# Reshaping an antibody interface with a histidine kinase

The target was a Chloroflexota bacterium histidine kinase, or possibly one domain of it: MTDTAEHRAMADTAEQLRRLKNTIMGASHRLSLLSRSPELARESDTLRQIAMELQSNVEQLERLLASVRRGR

The starting antibody Fv paired heavy-chain (HC) and light-chain (LC) variable domains: VH: QVQLVQSGAEVKKPGSSVKVSCKASGYTFDDYVISWVRQAPGQGLEWMGRIMLALDTTNYAQKFQGRVTITADKSTSTAYMELSSLRSEDTAVYYCARQDVSDNFTNGMDYWGQGTTVTVSS VL: QSVLTQPPSASGTPGQRVTISCSGSSSNAGDAFINWYQQLPGTAPKLLIYDNNKRARGVPDRFSGSKSGTSASLAISGLQSEDEADYYCAAWDDDTRSWVFGGGIKLTVL

Structure prediction before any mutation:
């Protein structure tokens, strides 16, 4: 008996994690755009720093996804 | 109307470099990602790398790491791709393409430049 | 090296429905978000489908995308002579942090 149900469950879970990773990427991008807003000029450096930290987390999630796909 | 207009065709010798430009108009340049994709004659599409203009970061396909440099001038809404140490195998049409990542990174490359033919020959 | 495999060609007749396939390695295709591009002769690629099944702006609803297991499909209903083109699937590879394109499939409308 193949382990097809486990393979499908892992694929579904990996897809959810990938969607979350993509959402965080989008949030990082939007924070960077807000950091250039004249209304938030005083907060610009903080917003950019937060965007860069989220980008770093996206990179970590990409490595995690690669590990999960290799059959952890 | 979104438009990406690329520089003209180039003929290069092996060992030299080429720098292709991509001028964007009709949208806020800094809000998007610019990717570079090439296509050798009779071949498929091959992604080279991208610049994320909002974050000022780049990443390159492993095959081109060390030979490709992607830059941008936000004041002129222009992206550049420079490929060094050219070989005959680098003969291809080079495209720039825009990607909207603001919602979801799964968005594809929604607008493409017209392509720039680079011919590498002795 | 491509992790997305497409047959080299397909054909159909006007008015028919044709399905074009794209298969990945097991780790890529099962959880990948597939894009589809159309490339008419002598032109730049055009985005048709993203996120497996979402149509890009201006793309007619006779183009549809789907994914099942490790295989993705582009269906074209009401086939027209203008649909004769090369079709590429694409996905982002998290391991290499790069876009990967399938080898392309030439669709002939007979």
């Amino acid at each position: 008996m193949t382990d097809t149900a486990e393979h499908r469950a892992m694929a579904d879970t990996a897809e959810q994690l990938r969607r979350l990773k993509n959402t965080i990427m989008g949030a990082s991008h939007r924070l960077s755009l807000l950091s250039r807003s004249p209304e938030l000029a005083r907060e610009s450096d903080t917003l950019r720093q937060i965007a860069m930290e989220l980008q770093s987390n996206v990179e970590q999630l990409e490595r995690l996804l690669a590990s999960v796909r290799r059959g952890r | 109307q979104v438009q990406l207009v690329q520089s003209g065709a180039e003929v290069k010798k092996p060992g030299s470099s080429v720098k292709v430009s991509c001028k964007a108009s009709g949208y806020t340049f800094d809000d998007y990602v610019i990717s570079w994709v090439r296509q050798a004659p009779g071949q498929g599409l091959e992604w080279m790398g991208r610049i994320m203009l909002a974050l000022d970061t780049t990443n390159y396909a492993q095959k081109f790491q060390g030979r490709v440099t992607i830059t941008a001038d936000k004041s002129t809404s222009t992206a550049y791709m420079e490929l060094s140490s050219l070989r005959s195998e680098d003969t291809a049409v080079y495209y720039c393409a825009r990607q909207d990542v603001s919602d979801n990174f799964t968005n594809g490359m929604d607008y493409w430049g017209q392509g720039t033919t680079v011919t590498v020959s002795s | 090296q491509s992790v997305l495999t497409q047959p080299p060609s397909a054909s159909g007749t006007p008015g028919q429905r044709v399905t074009i396939s794209c298969s990945g390695s097991s780790s890529n295709a099962g959880d990948a978000f597939i894009n589809w591009y159309q490339q008419l002769p002598g032109t730049a690629p055009k985005l048709l489908i993203y996120d497996n099944n979402k149509r890009a702006r201006g793309v007619p609803d006779r183009f549809s995308g789907s994914k099942s297991g490790t295989s993705a499909s582009l269906a074209i209903s009401g086939l027209q002579s203008e649909d004769e083109a090369d079709y590429y699937c694409a996905a982002w590879d998290d391991d290499t942090r790069s876009w990967v394109f399938g080898g392309g499939i030439k669709l002939t409308v007979l």

Numbering runs sequentially along each chain, not by an antibody convention; residues without HC or LC belong to the target.

The site was helical and rich in arginine. The HC covered N22, M25, H29 and L33, with R30 and R36 nearby. The LC faced basic R18, R19, K21, R69 and R70, alongside acidic E15, E59 and E62. All structures here, and all gains, losses and ties, were computed rather than measured.

## Round 1

HC D to N at position 30 and D to T at 103, with LC A to G at 29 and R to W at 97, likely disfavored complex formation. Previously, HC D30 had made a backbone hydrogen bond with R36, HC D103 a salt bridge with R30, and LC R97 salt bridges with E59 and E62; LC A29 had no consistent partner. The variant could not be placed reliably, so lost charge pairing was only a plausible cause.

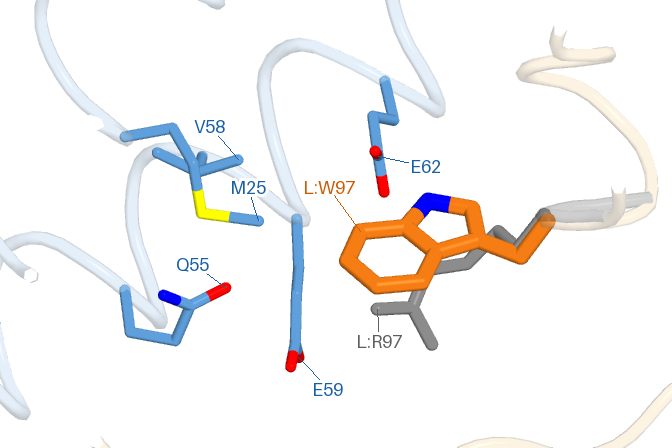
LC R to W at position 97, overlaid on the earlier pose near E59 and E62, with the old side chain gray, the new orange and target residues blue. Only one of the repeated predictions is pictured each time, with dashes for its possible hydrogen bonds; the text follows the consensus of the predictions, so the two can differ.

## Round 2

With LC A to F at position 32, predicted affinity fell relative to the incumbent, still the starting design. Alanine had only grazed R18, and the variant had no dependable binding pose. Perhaps there was too little room for a ring.

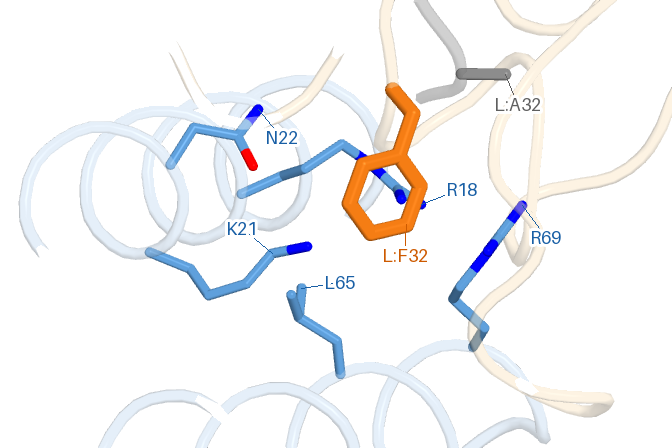
LC A to F at position 32, overlaid on the earlier pose near R18, K21 and N22.

## Round 3

For LC S to Y at position 27, the computed verdict was improvement. Serine had rested against R69 and made a backbone hydrogen bond with it. Tyrosine kept only the packing, but its broad ring may have offered arginine a better surface. This variant became the incumbent.

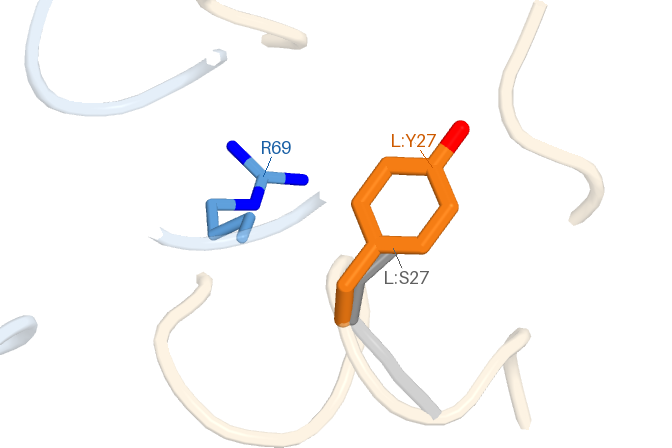
LC S to Y at position 27, beside R69.

## Round 4

HC N to Q at position 104 with LC F to W at 33 severely compromised predicted affinity. HC N104 had brushed R19 and N22, while LC F33 had nestled against E15, R18 and R19. Both replacements added bulk, suggesting crowding, but no trustworthy pose emerged to confirm it.

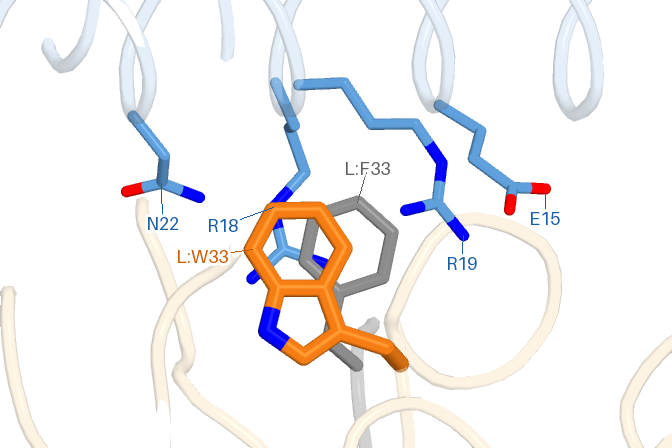
LC F to W at position 33, among E15, R18, R19 and N22.

## Round 5

Introduced alone, LC R to Y at position 97 impaired modelled binding. Tyrosine still lay against E62, but offered a hydrogen bond where arginine had formed a salt bridge. Nearby, LC W92 lost its hydrogen bond to E62, and packing against L65 and A66 disappeared. This acidic patch seemed to prefer a positive partner.

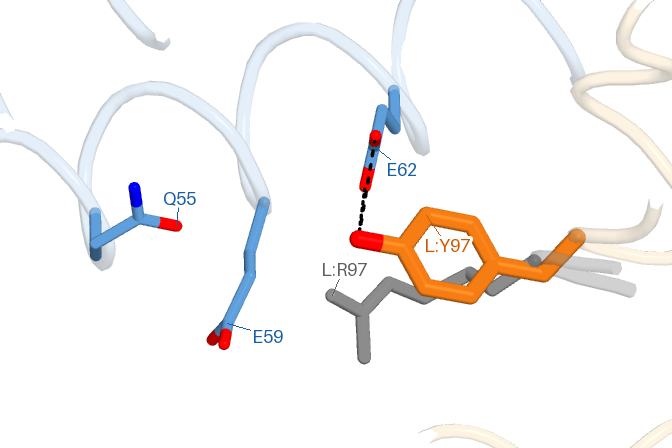
LC R to Y at position 97, near Q55, E59 and E62.

## Round 6

Built into the incumbent, HC S to G at position 102, with LC N to E at 28, F to E at 33 and D to Q at 94, loosened predicted binding. HC G102 lost the backbone hydrogen bond with R30. LC E28 gained a salt bridge to R69, and LC E33 paired with R18 and R19 but sat near the like-charged E15. LC Q94 gave up salt bridges to R18, K21 and R69, while hydrogen-bonding to K21. The new charge pairs apparently did not cover the losses.

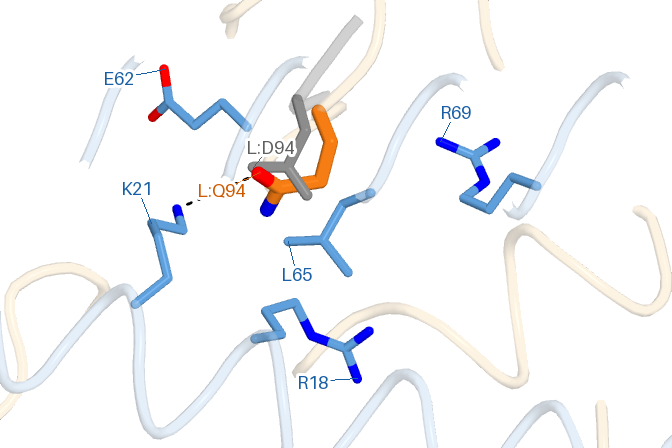
LC D to Q at position 94, near R18, K21, E62 and R69.

## Round 7

HC F to M at position 105 likely left complex formation about unchanged. The ring had leaned on N22 and M25, whereas methionine found no lasting contact, suggesting that this packing contributed little. The incumbent kept phenylalanine.

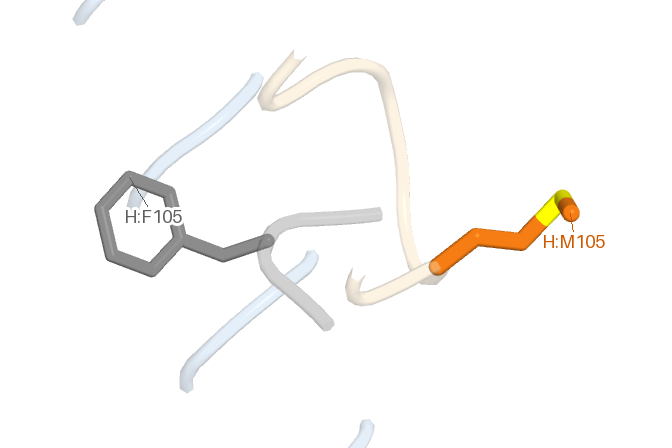
HC F to M at position 105, with the old binder overlaid on the new pose and no target residue near enough to draw.

## Round 8

For LC W to Y at position 92, computed affinity dropped below the incumbent's. Tryptophan's hydrogen bond to E62 gave way to a backbone hydrogen bond with R18. HC L55 gained contact with Q55, but the HC D103 bridge to R30 and LC packing against L65 and A66 vanished. The larger ring may have helped position its loop.

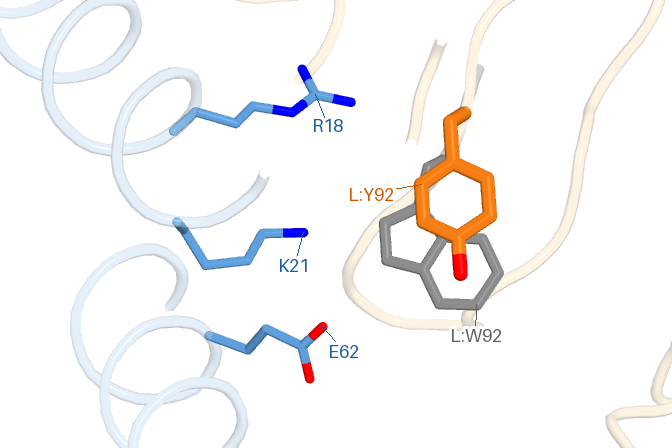
LC W to Y at position 92, near R18, K21 and E62.

## Round 9

For HC D to S at positions 30 and 31 and Y to T at 32, with LC D to L at 94, the prediction was a large impairment. In the incumbent, HC D30 had paired with R36, HC D31 had engaged H29 and L33, and HC Y32 had skimmed H29. LC D94 had bridged to R18, K21 and R69. The variant's placement was uncertain, but removing acids opposite so basic a surface plausibly hurt.

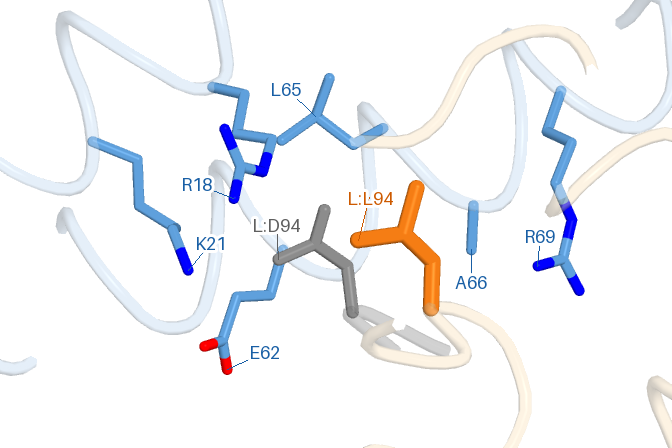
LC D to L at position 94, near R18, K21, L65 and R69.

## Round 10

HC N to P at position 104 with LC G to E at 30 greatly boosted predicted affinity. Both old residues had made only glancing contacts. HC P104 now sat against N22 and T23 with a backbone hydrogen bond to R19, while LC E30 met A11 and hydrogen-bonded to H7. HC F105 shifted from M25 to R19, and HC D103 lost its bridge to R30.

Proline may have stiffened its loop in a useful shape while glutamate extended the LC's reach, though neither was tested alone. Both entered the new incumbent.

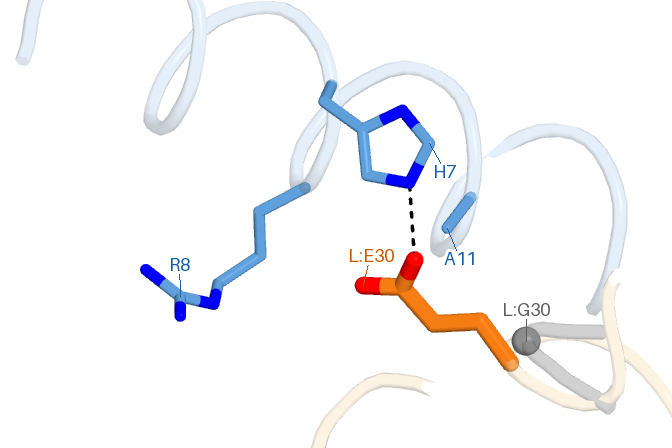
LC G to E at position 30, near H7, R8 and A11.

## Round 11

Introduced into this binder, LC N to E at position 28 had essentially no effect on modelled binding. Faint contacts with R69 and R72 became a salt bridge to R69, whose attraction may only have repaid the cost of shedding water. The incumbent stood.

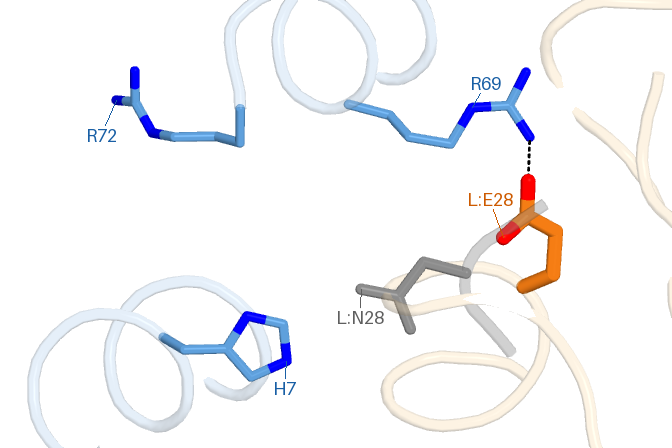
LC N to E at position 28, near H7, R69 and R72.

## Round 12

Added to the incumbent, HC D to E at positions 30 and 31, with LC N to F at 28 and D to E at 95, tightened predicted binding. HC E30 remained peripheral, HC E31 added a backbone hydrogen bond with H29, and LC E95 preserved contacts with A66 and R70. LC F28 took over packing against R69 from LC Y27. New salt bridges joined LC E30 to R72 and LC D93 to R69.

Keeping the charges while adjusting reach and packing seemed to suit the site, though no single replacement could be credited. All four were carried forward.

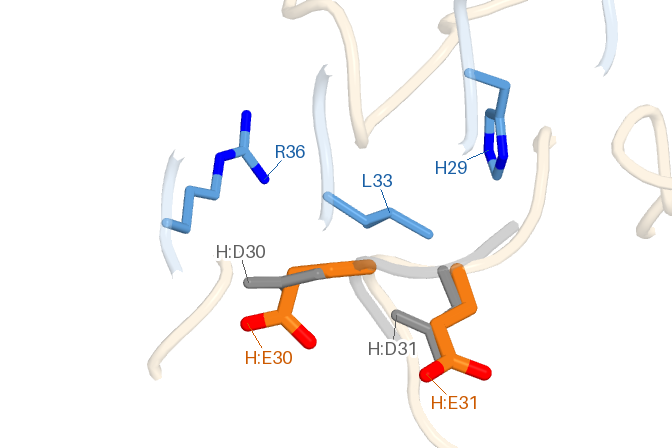
HC D to E at positions 30 and 31, near H29, L33 and R36.

## Round 13

HC S to E at position 102 and N to D at 107 likely made little difference to complex formation. HC E102 gained contact with G26 and a salt bridge to R30, but surrendered serine's hydrogen bonds with H29 and R30, perhaps an even trade. HC position 107 stayed at the fringe of N22. Neither replacement was kept.

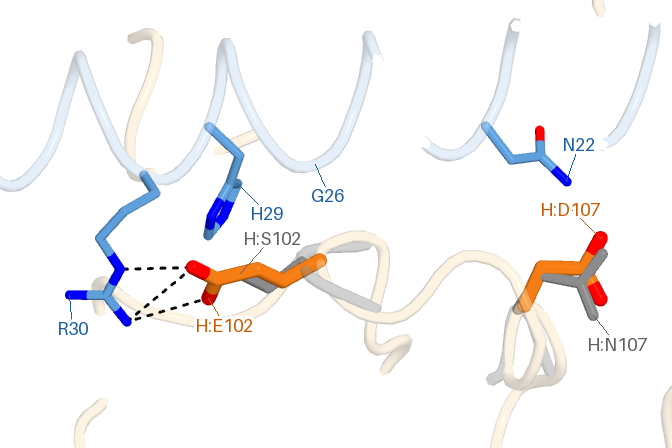
HC S to E at position 102 and N to D at 107, near N22, G26, H29 and R30.

## Round 14

With HC L to F at position 55 and S to E at 102, expected affinity fell far below the incumbent's. Leucine had rested on S32; phenylalanine also reached S28, H29, A51, M52 and Q55. HC E102 again paired with R30, but HC D56 lost its bridge to R36 and HC P104 its hydrogen bond with R19. Because HC E102 had been tolerated in round 13, the ring was the likelier cause, although it was never isolated.

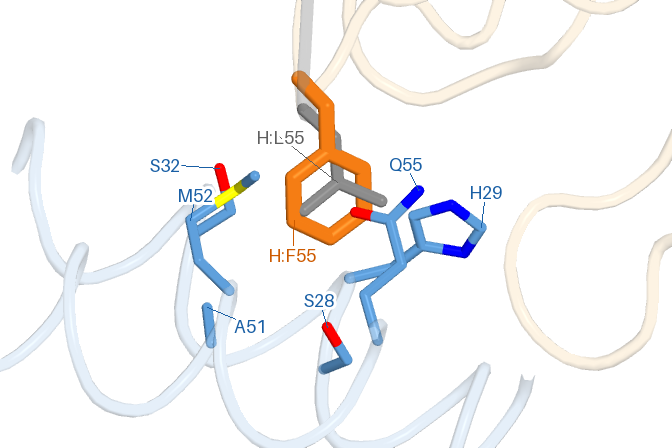
HC L to F at position 55, among S28, H29, S32, A51, M52 and Q55.

## Round 15

For HC R to V at position 50 and D to Q at 56, with LC D to E at 31 and D to H at 94, the computed verdict was severe impairment. HC R50 had scarcely reached M25, but the acids had all held salt bridges: HC D56 with R36, LC D31 with R18 and R72, and LC D94 with R18 and K21. Disturbing these may have been costly, but without a reliable pose the cause remained open.

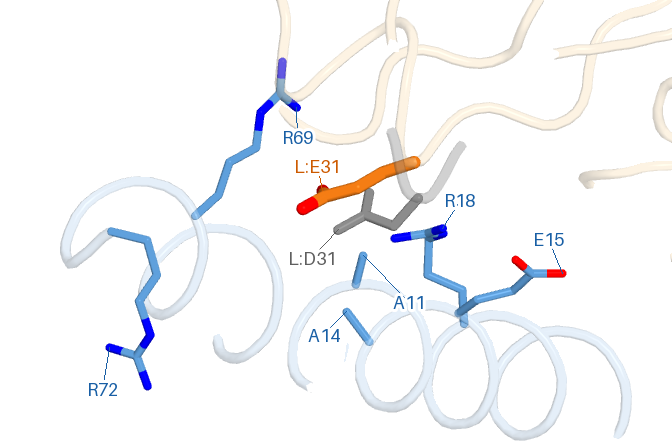
LC D to E at position 31, near A14, R18 and R72.

## What the predictions favored

The best design came from round 12 and combined the replacements of rounds 3, 10 and 12, with far better predicted binding than the start: VH: QVQLVQSGAEVKKPGSSVKVSCKASGYTFEEYVISWVRQAPGQGLEWMGRIMLALDTTNYAQKFQGRVTITADKSTSTAYMELSSLRSEDTAVYYCARQDVSDPFTNGMDYWGQGTTVTVSS VL: QSVLTQPPSASGTPGQRVTISCSGSSYFAEDAFINWYQQLPGTAPKLLIYDNNKRARGVPDRFSGSKSGTSASLAISGLQSEDEADYYCAAWDDETRSWVFGGGIKLTVL

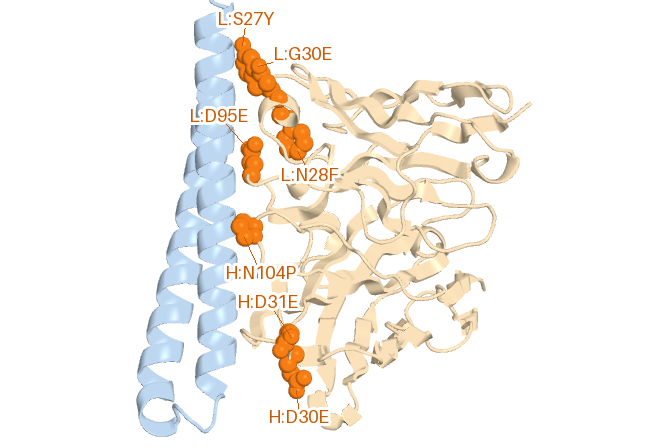
The final complex, with the target pale blue, the binder pale orange and side chains differing from the start as orange spheres.

The predictions favored acids facing the target's basic residues: LC positions 30 and 31 toward R72 and R18, LC 93 to 95 toward R69, R18, K21 and R70, and HC 56 toward R36. Opposite E62, single replacements supported keeping the positive LC R97 and the hydrogen-bonding LC W92.

They also favored tyrosine at LC 27 and a small residue at LC 32. HC P104 against N22 and T23, LC E30 beside H7, LC F28 against R69 and HC E31 beside H29 were supported only in combinations.

Changes to avoid, on evidence from grouped replacements, included removing LC D94, replacing LC F33 and enlarging HC L55. An added salt bridge or broader contact did not reliably improve predicted binding, especially when existing interactions were lost in exchange.